Interviewer: The target is a TfoX C-terminal domain-containing protein from Planctomycetota.

Target sequence: MLTWACVGESSMSSKIRMLRNIGPLSSRWLRDAGLIFVDQLRSLGPVAVYQLLQSKGYPVSRNLLWALAAGLQDRDWRELTLDEKSQLEKQLLE

Starting nanobody, numbered sequentially along the chain: QVQLQESGGGLVQPGGSLRLSCAASGTGAILLNMGWYRQAPGKERELVASIILDERIRYAESVEGRFTISRDNVKNTLYLQMNSLKPEDTAMYYCRDRARNSWGQGTQVTVSS

Computed backbone of the complex, before any changes:
């Protein structure tokens, strides 16, 4: 059972709807934008994903940016430090 | 973890062409948010072209119309086709995975008579 639990969790965590910190609404927006798998989010980065949704007219907030960044690291969004949030803010201005 | 390696640089005369390649290696490498940058001696590294998905392609004003960025997802390779090259294009060219902030080692492009 240990091997199945590890494989099952890895397999299920490959889809965005299962990503930590991502709720049903955000999951729907991402899916409607063509983003289904976590590897797509990893390859875009949380800032590019946030900006993509923003450019498509979704009413995103900074909480979504935090949720994406933390979720991709398998962390609770409340664990992001002020320095980490500041770095994400700087990437938005690029 | 993605490793990037540029190739295709060299010496070319003004008006010539070069195609740069950036090969990505690493398990499951996906090149969705990528860019080409360049740095001439004594200058800051500058964005030349970027591509996000197949939807958002941007070029520096100085290269627009002459350079074309493209991506081959089967080969995991990013390209920069450089046409009508000018001496001002002389620089070290770098590939970057902008999502992971990973850089290649660079390939030199020298445009000289």
């Amino acid at each position: 059972m240990l091997t199945w639990a590890c494989v099952g969790e890895s397999s299920m965590s490959s889809k965005i709807r299962m990503l930590r910190n991502i709720g049903p609404l955000s999951s729907r927006w991402l899916r409607d934008a063509g983003l289904i798998f976590v590897d797509q989010l990893r390859s875009l980065g949380p800032v590019a994903v946030y900006q993509l949704l923003q450019s498509k007219g979704y009413p995103v907030s900074r909480n979504l940016l935090w949720a994406l960044a933390a979720g991709l690291q398998d962390r609770d969004w409340r664990e992001l430090t002020l320095d980490e949030k500041s770095q994400l803010e700087k990437q938005l201005l690029e | 973890q993605v490793q990037l390696q540029e190739s295709g640089g060299g010496l070319v005369q003004p008006g010539g062409s070069l195609r740069l390649s950036c090969a990505a290696s690493g398990t499951g490498a996906i090149l969705l948010n990528m860019g080409w940058y360049r740095q001439a001696p004594g200058k800051e590294r500058e964005l030349v072209a970027s591509i996000i998905l197949d939807e958002r392609i941007r070029y520096a004003e100085s290269v627009e119309g002459r350079f074309t960025i493209s991506r081959d997802n089967v080969k995991n390779t990013l390209y920069l086709q450089m046409n009508s090259l000018k001496p001002e294009d002389t620089a070290m060219y770098y590939c970057r995975d902008r999502a992971r902030n990973s850089w290649g080692q660079g390939t030199q492009v020298t445009v000289s008579s």

Designer: Every structure and binding effect we discuss is inferred by computation, not measured.

Interviewer: Does Ile30Arg+Ala99Gly strengthen or weaken the complex with the target?

Designer: It is predicted to strengthen it, and the pair becomes the current lead. In CDR1, Ile30 rests against the target's Ser43, whereas Arg30 hydrogen-bonds to it through its own backbone. In CDR3, Ala99 sits against the target's Ser43 and Leu44, while Gly99 only skims Arg42 through Gly45. The binder's Arg100 now leans on Ser43, and its framework Tyr37 gains a hydrogen bond to the target's Glu94. Glycine may let the loop settle better, but neither change can take the credit alone.

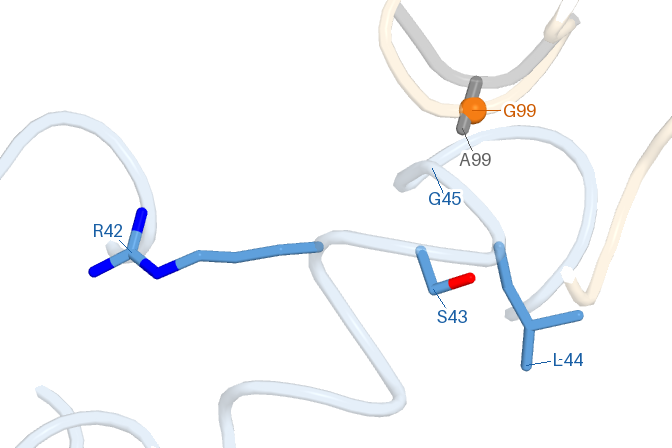
Ala99Gly beside the target's Arg42 through Gly45, with the old side chain gray, the new one orange and target residues blue. Here and below, any dashes link polar atoms that lie close in one sampled model; the text counts only contacts that most of the models share.

Interviewer: Would you expect Asn33Glu+Arg58Tyr to help the binder engage the target?

Designer: No, it should hinder engagement severely. Asn33 in CDR1 lies against the target's Leu44 and hydrogen-bonds to its backbone, while Arg58 in CDR2 bonds to the backbone of the target's Glu94. The variant has no reliable modelled position on the target. Either substitution could be responsible.

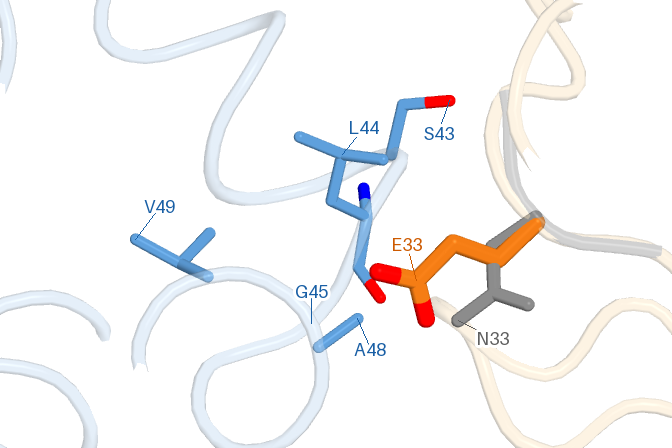
Asn33Glu, laid onto the earlier design's pose, near the target's Ser43, Leu44, Gly45, Ala48 and Val49.

Interviewer: What is your best estimate of how Ile52Tyr affects binding?

Designer: It weakens it greatly, by this estimate. The binder's Ile52, in CDR2, only grazes the target's Leu44 and Ala48, and tyrosine keeps no stable contact. So light a touch doesn't explain so large a loss, though the ring may be too bulky here.

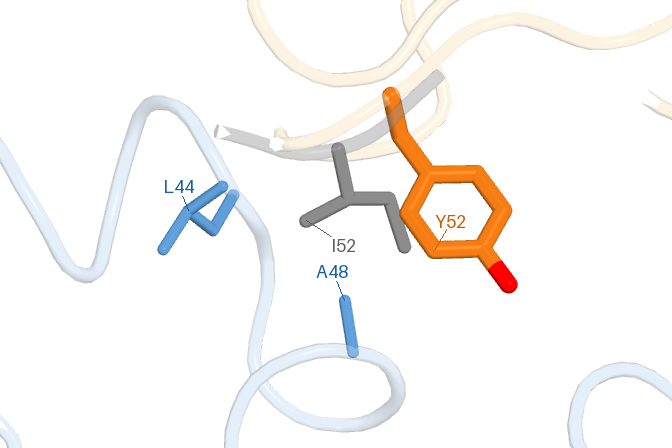
Ile52Tyr with the target's Leu44 and Ala48.

Interviewer: Does Ala29Met damage the interface?

Designer: No, binding is predicted to hold, so the current lead stays. Ala29 in CDR1 just brushes the target's Asp39, and the longer methionine lies against it. A greasy side chain probably gains little from meeting a charged one.

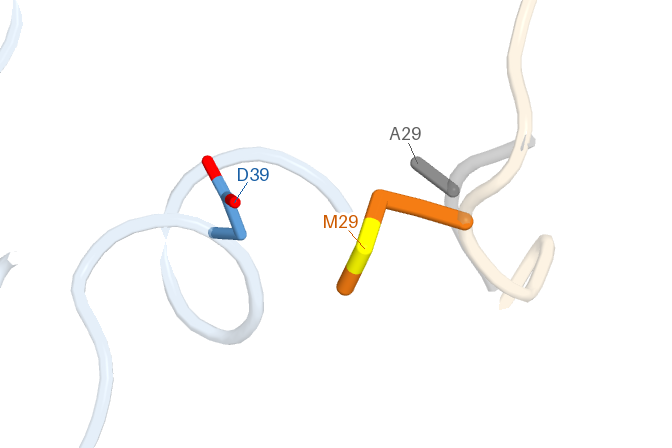
Ala29Met with the target's Asp39.

Interviewer: Rank Arg98Ser against the current lead: which is predicted to bind more strongly?

Designer: The current lead, by a wide predicted margin. Arg98 in CDR3 forms a salt bridge with the target's Glu94, and with serine the binder cannot be placed with confidence. Serine is short and neutral, so it presumably cannot replace that pairing.

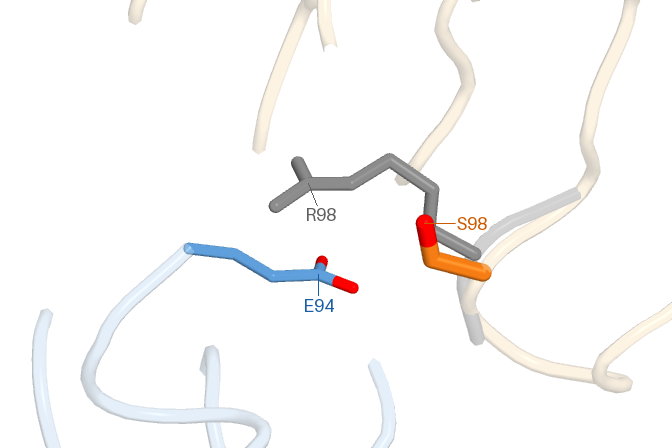
Arg98Ser, laid onto the earlier design's pose, with the target's Glu94.

Interviewer: Does Leu32Ile strengthen or weaken the complex?

Designer: Neither, in the prediction, so leucine stays. Leu32 in CDR1 nestles against the target's Ser43 and Leu44, and its backbone hydrogen-bonds to Ser43. Isoleucine loses that bond but keeps the packing and also reaches the target's Leu2 and Val7. The binder's Leu53 picks up Leu2 too, and its Arg100 moves from Ser43 to the target's Arg42. The gains and losses seem to cancel.

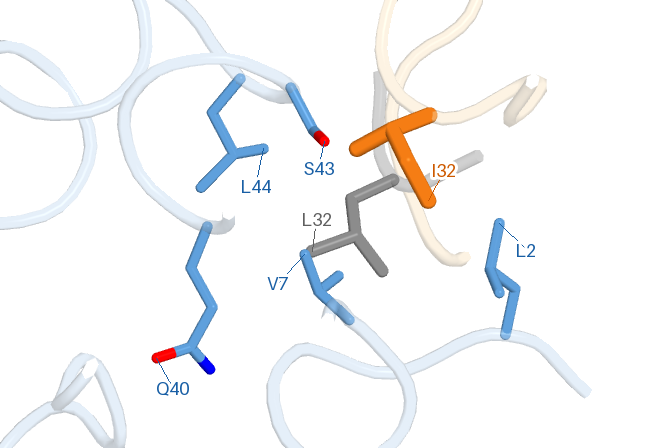
Leu32Ile among the target's Leu2, Val7, Gln40, Ser43 and Leu44.

Interviewer: Would you expect Asn33Tyr to help engagement?

Designer: No, it should hinder it badly, and no dependable pose emerges. This time the binder's Asn33 changes alone, which points to its importance. Its compact amide reaches the backbone of the target's Leu44, and a large ring probably cannot make that bond in the same space.

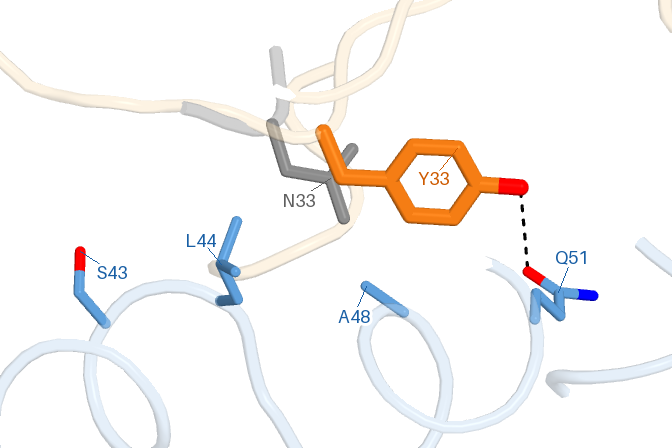
Asn33Tyr near the target's Ser43, Leu44, Ala48 and Gln51.

Interviewer: By your estimate, does Arg96Thr+Asp97Pro strengthen, weaken or preserve binding?

Designer: It weakens it sharply, by this estimate. In CDR3, Arg96 makes another salt bridge to the target's Glu94, while Asp97 hardly meets the target's Ser43. The variant's placement is uncertain. Threonine removes a charge and proline restricts the backbone, and this round can't separate those effects.

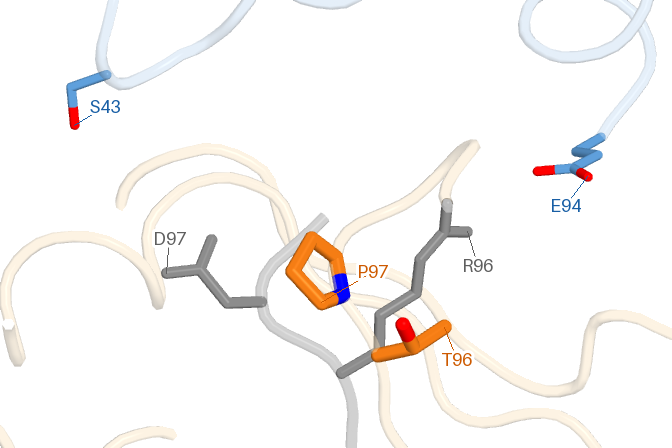
Arg96Thr+Asp97Pro with the target's Ser43 and Glu94.

Interviewer: Can you tell me whether Ala29Leu harms the interface?

Designer: No harm is predicted, nor any benefit, so alanine remains. Leucine doesn't sustain even alanine's faint contact with the target's Asp39. With methionine also neutral, the binder's position 29 seems to contribute little.

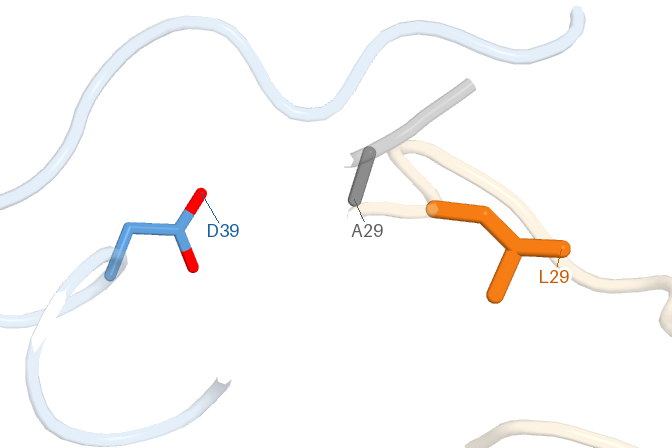
Ala29Leu with the target's Asp39.

Interviewer: Which is expected to bind more strongly, Arg96Glu or the current lead?

Designer: The current lead appears stronger in the prediction. The binder's salt bridge from Arg96 to the target's Glu94 disappears, and the new glutamate finds no lasting partner. An acid is a poor match for another acid, and both rounds that remove Arg96 suggest its positive charge matters.

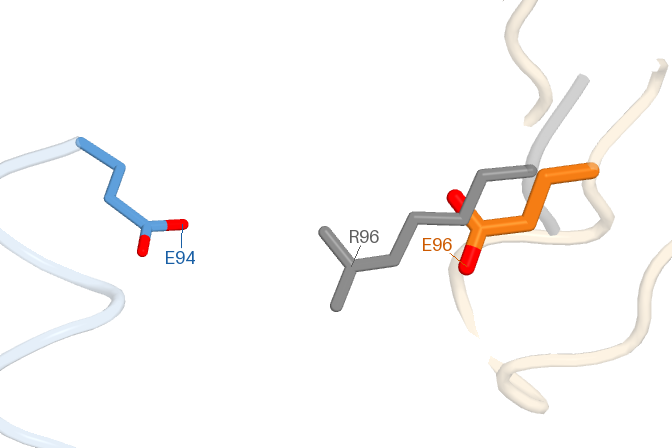
Arg96Glu with the target's Glu94.

Interviewer: Does Gly99Ser+Arg100Gly strengthen or weaken the complex?

Designer: It weakens it, as modelled. Where the binder's Gly99 only skims the surface, serine hydrogen-bonds to the backbone of the target's Ser43 and Leu44, while Gly100 gives up arginine's contact with Ser43. The whole binder shifts. Its Ile52, Glu55 and Arg56 gain contacts with the target's Ala48, Lys56 and Ser55 respectively, the middle one a salt bridge. But its Asn33 lets go of Leu44, and its Tyr37 of Glu94. The new contacts apparently don't repay those losses, whichever change causes the shift.

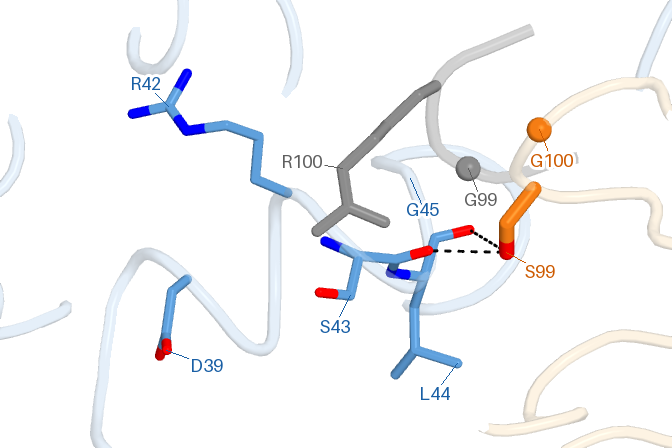
Gly99Ser+Arg100Gly near the target's Asp39 and Arg42 through Gly45.

Interviewer: Should Arg98Tyr help the binder engage the target?

Designer: No, a large loss is expected, with no trustworthy pose. The binder again gives up Arg98's salt bridge to the target's Glu94. Small serine and bulky tyrosine fare alike, so the missing charge is a likelier cause than size.

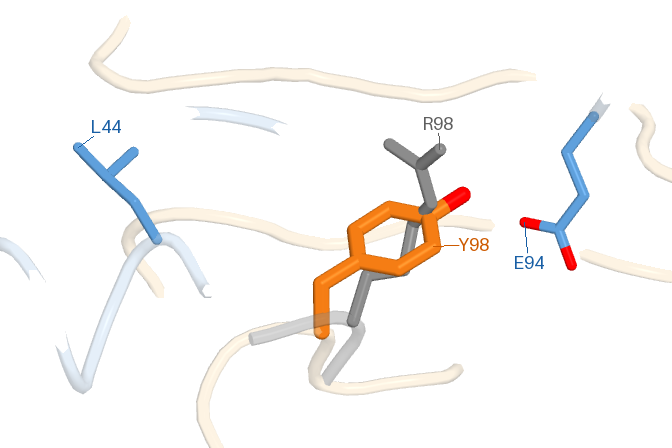
Arg98Tyr, laid onto the earlier design's pose, with the target's Leu44 and Glu94.

Interviewer: What is your best estimate for Arg56Ile?

Designer: It strengthens binding, by this estimate, and joins the current lead. Arg56 in CDR2 lies against the target's Leu52 and hydrogen-bonds to its Ser55. Isoleucine drops that bond and rests on the target's Gln51 and Leu52. Nearby, the binder's Ile52 settles onto Ala48, and its Leu53 and Glu55 onto Leu52. A compact nonpolar side chain may let CDR2 sit closer to this largely hydrophobic helical face.

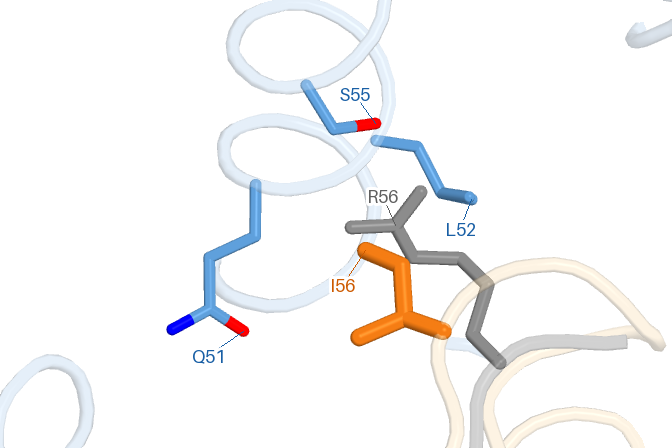
Arg56Ile with the target's Gln51, Leu52 and Ser55.

Interviewer: Does Arg30Lys+Leu53Ile damage the interface?

Designer: No, binding is expected to hold, but without a gain neither change is kept. The binder's Arg30 by now only brushes the target's Ser43, while lysine makes a backbone hydrogen bond to it. In CDR2, Ile53 covers the target's Leu44 and Leu52 just as Leu53 does. Both swaps preserve the side chain's character, which may be why little changes.

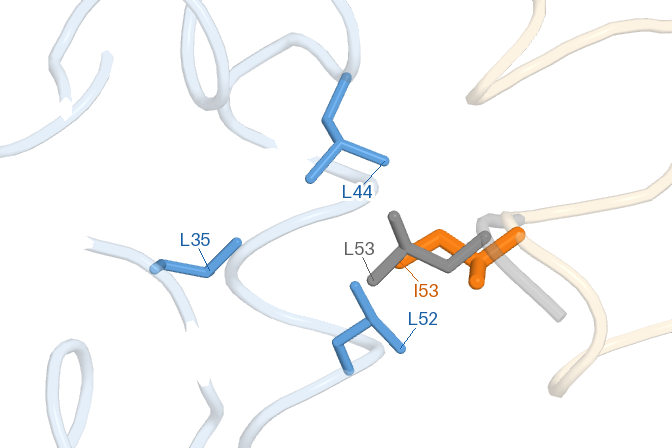
Leu53Ile among the target's Leu35, Leu44 and Leu52.

Interviewer: How does Gly99Gln rank against the current lead?

Designer: The current lead is predicted to bind far more strongly. The binder's Gly99 lies just over the target's Arg42 through Gly45, and with glutamine no convincing pose is found. There is probably little room here, which also fits the mixed rounds that gain with glycine and lose with serine.

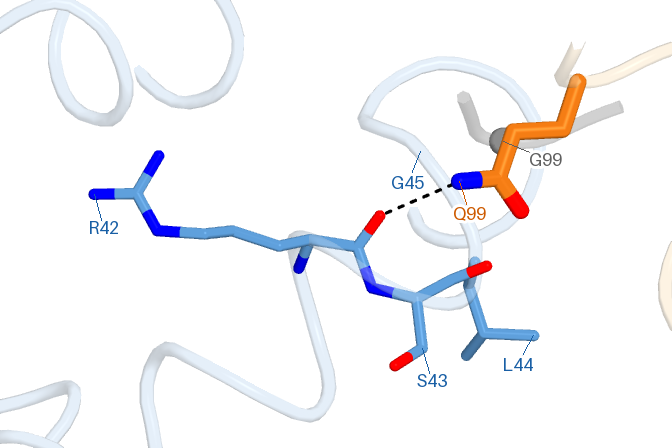
Gly99Gln beside the target's Arg42 through Gly45.

Interviewer: Does Arg100Tyr strengthen or weaken the complex?

Designer: The prediction is that it strengthens it, so this becomes the current lead. In CDR3, arginine's hydrogen bond to the target's Ser43 gives way to a tyrosine lying against both Arg42 and Ser43. The ring offers a broad surface, and it may also help to remove a positive charge near the target's own arginine.

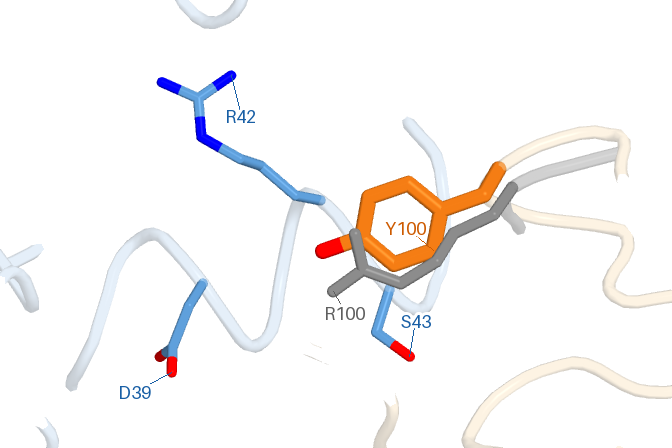
Arg100Tyr near the target's Asp39, Arg42 and Ser43.

Interviewer: Would you expect Asn33Ile to help engagement?

Designer: No, it should hinder it greatly, leaving the binder without a credible pose. Its Asn33 now touches the target's Ala48 as well as Leu44, and still bonds to the Leu44 backbone. Isoleucine is similar in size but has no side-chain hydrogen-bonding group, so the amide itself seems to matter.

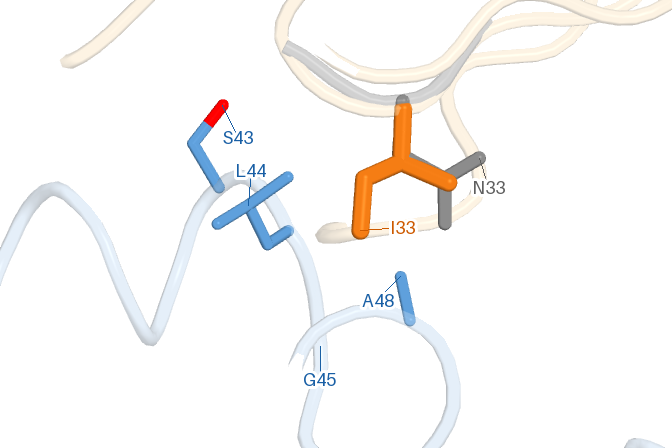
Asn33Ile, laid onto the earlier design's pose, near the target's Ser43, Leu44, Gly45 and Ala48.

Interviewer: Which design comes out best overall?

Designer: The one carrying Ile30Arg+Arg56Ile+Ala99Gly+Arg100Tyr. It is predicted to bind far better than the start, and its interface is modelled with confidence.

Its sequence: QVQLQESGGGLVQPGGSLRLSCAASGTGARLLNMGWYRQAPGKERELVASIILDEIIRYAESVEGRFTISRDNVKNTLYLQMNSLKPEDTAMYYCRDRGYNSWGQGTQVTVSS

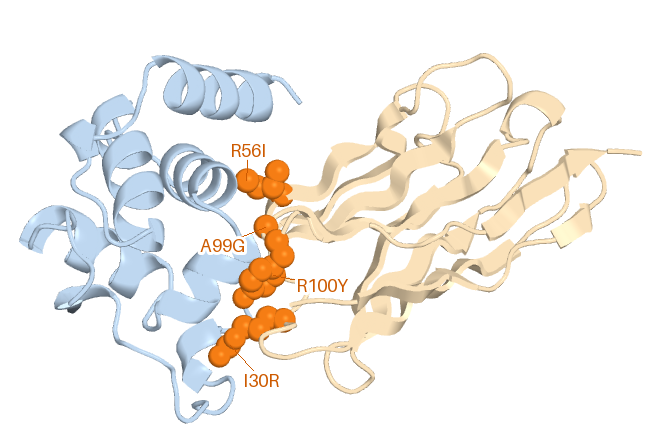
The final complex, with the target pale blue, the binder pale orange and side chains that differ from the start as orange spheres.

Interviewer: What does this target want from a binder?

Designer: The predictions favor two anchors. One is the binder's Asn33, whose small amide bonds to the backbone of the target's Leu44. The other is positive charge from the binder's Arg96 and Arg98 at the target's Glu94, supported by a hydrogen bond from Tyr37.

Around them, the predictions favor compact hydrophobic side chains at binder positions 32, 52, 53 and 56, covering the target's helical surface at Leu44, Ala48, Gln51 and Leu52. They also favor glycine at binder position 99 and tyrosine at 100, against the target's Arg42 and Ser43. At the edges, the final model has salt bridges from the binder's Arg30 to the target's Asp39 and from its Glu55 to the target's Lys56, though neither is tested in isolation.

They disfavor replacing Asn33, removing either anchoring arginine, or adding bulk at binder positions 52 and 99. A larger nonpolar side chain at 29 brings no predicted gain, and extra contacts are a poor trade when they come at an anchor's expense.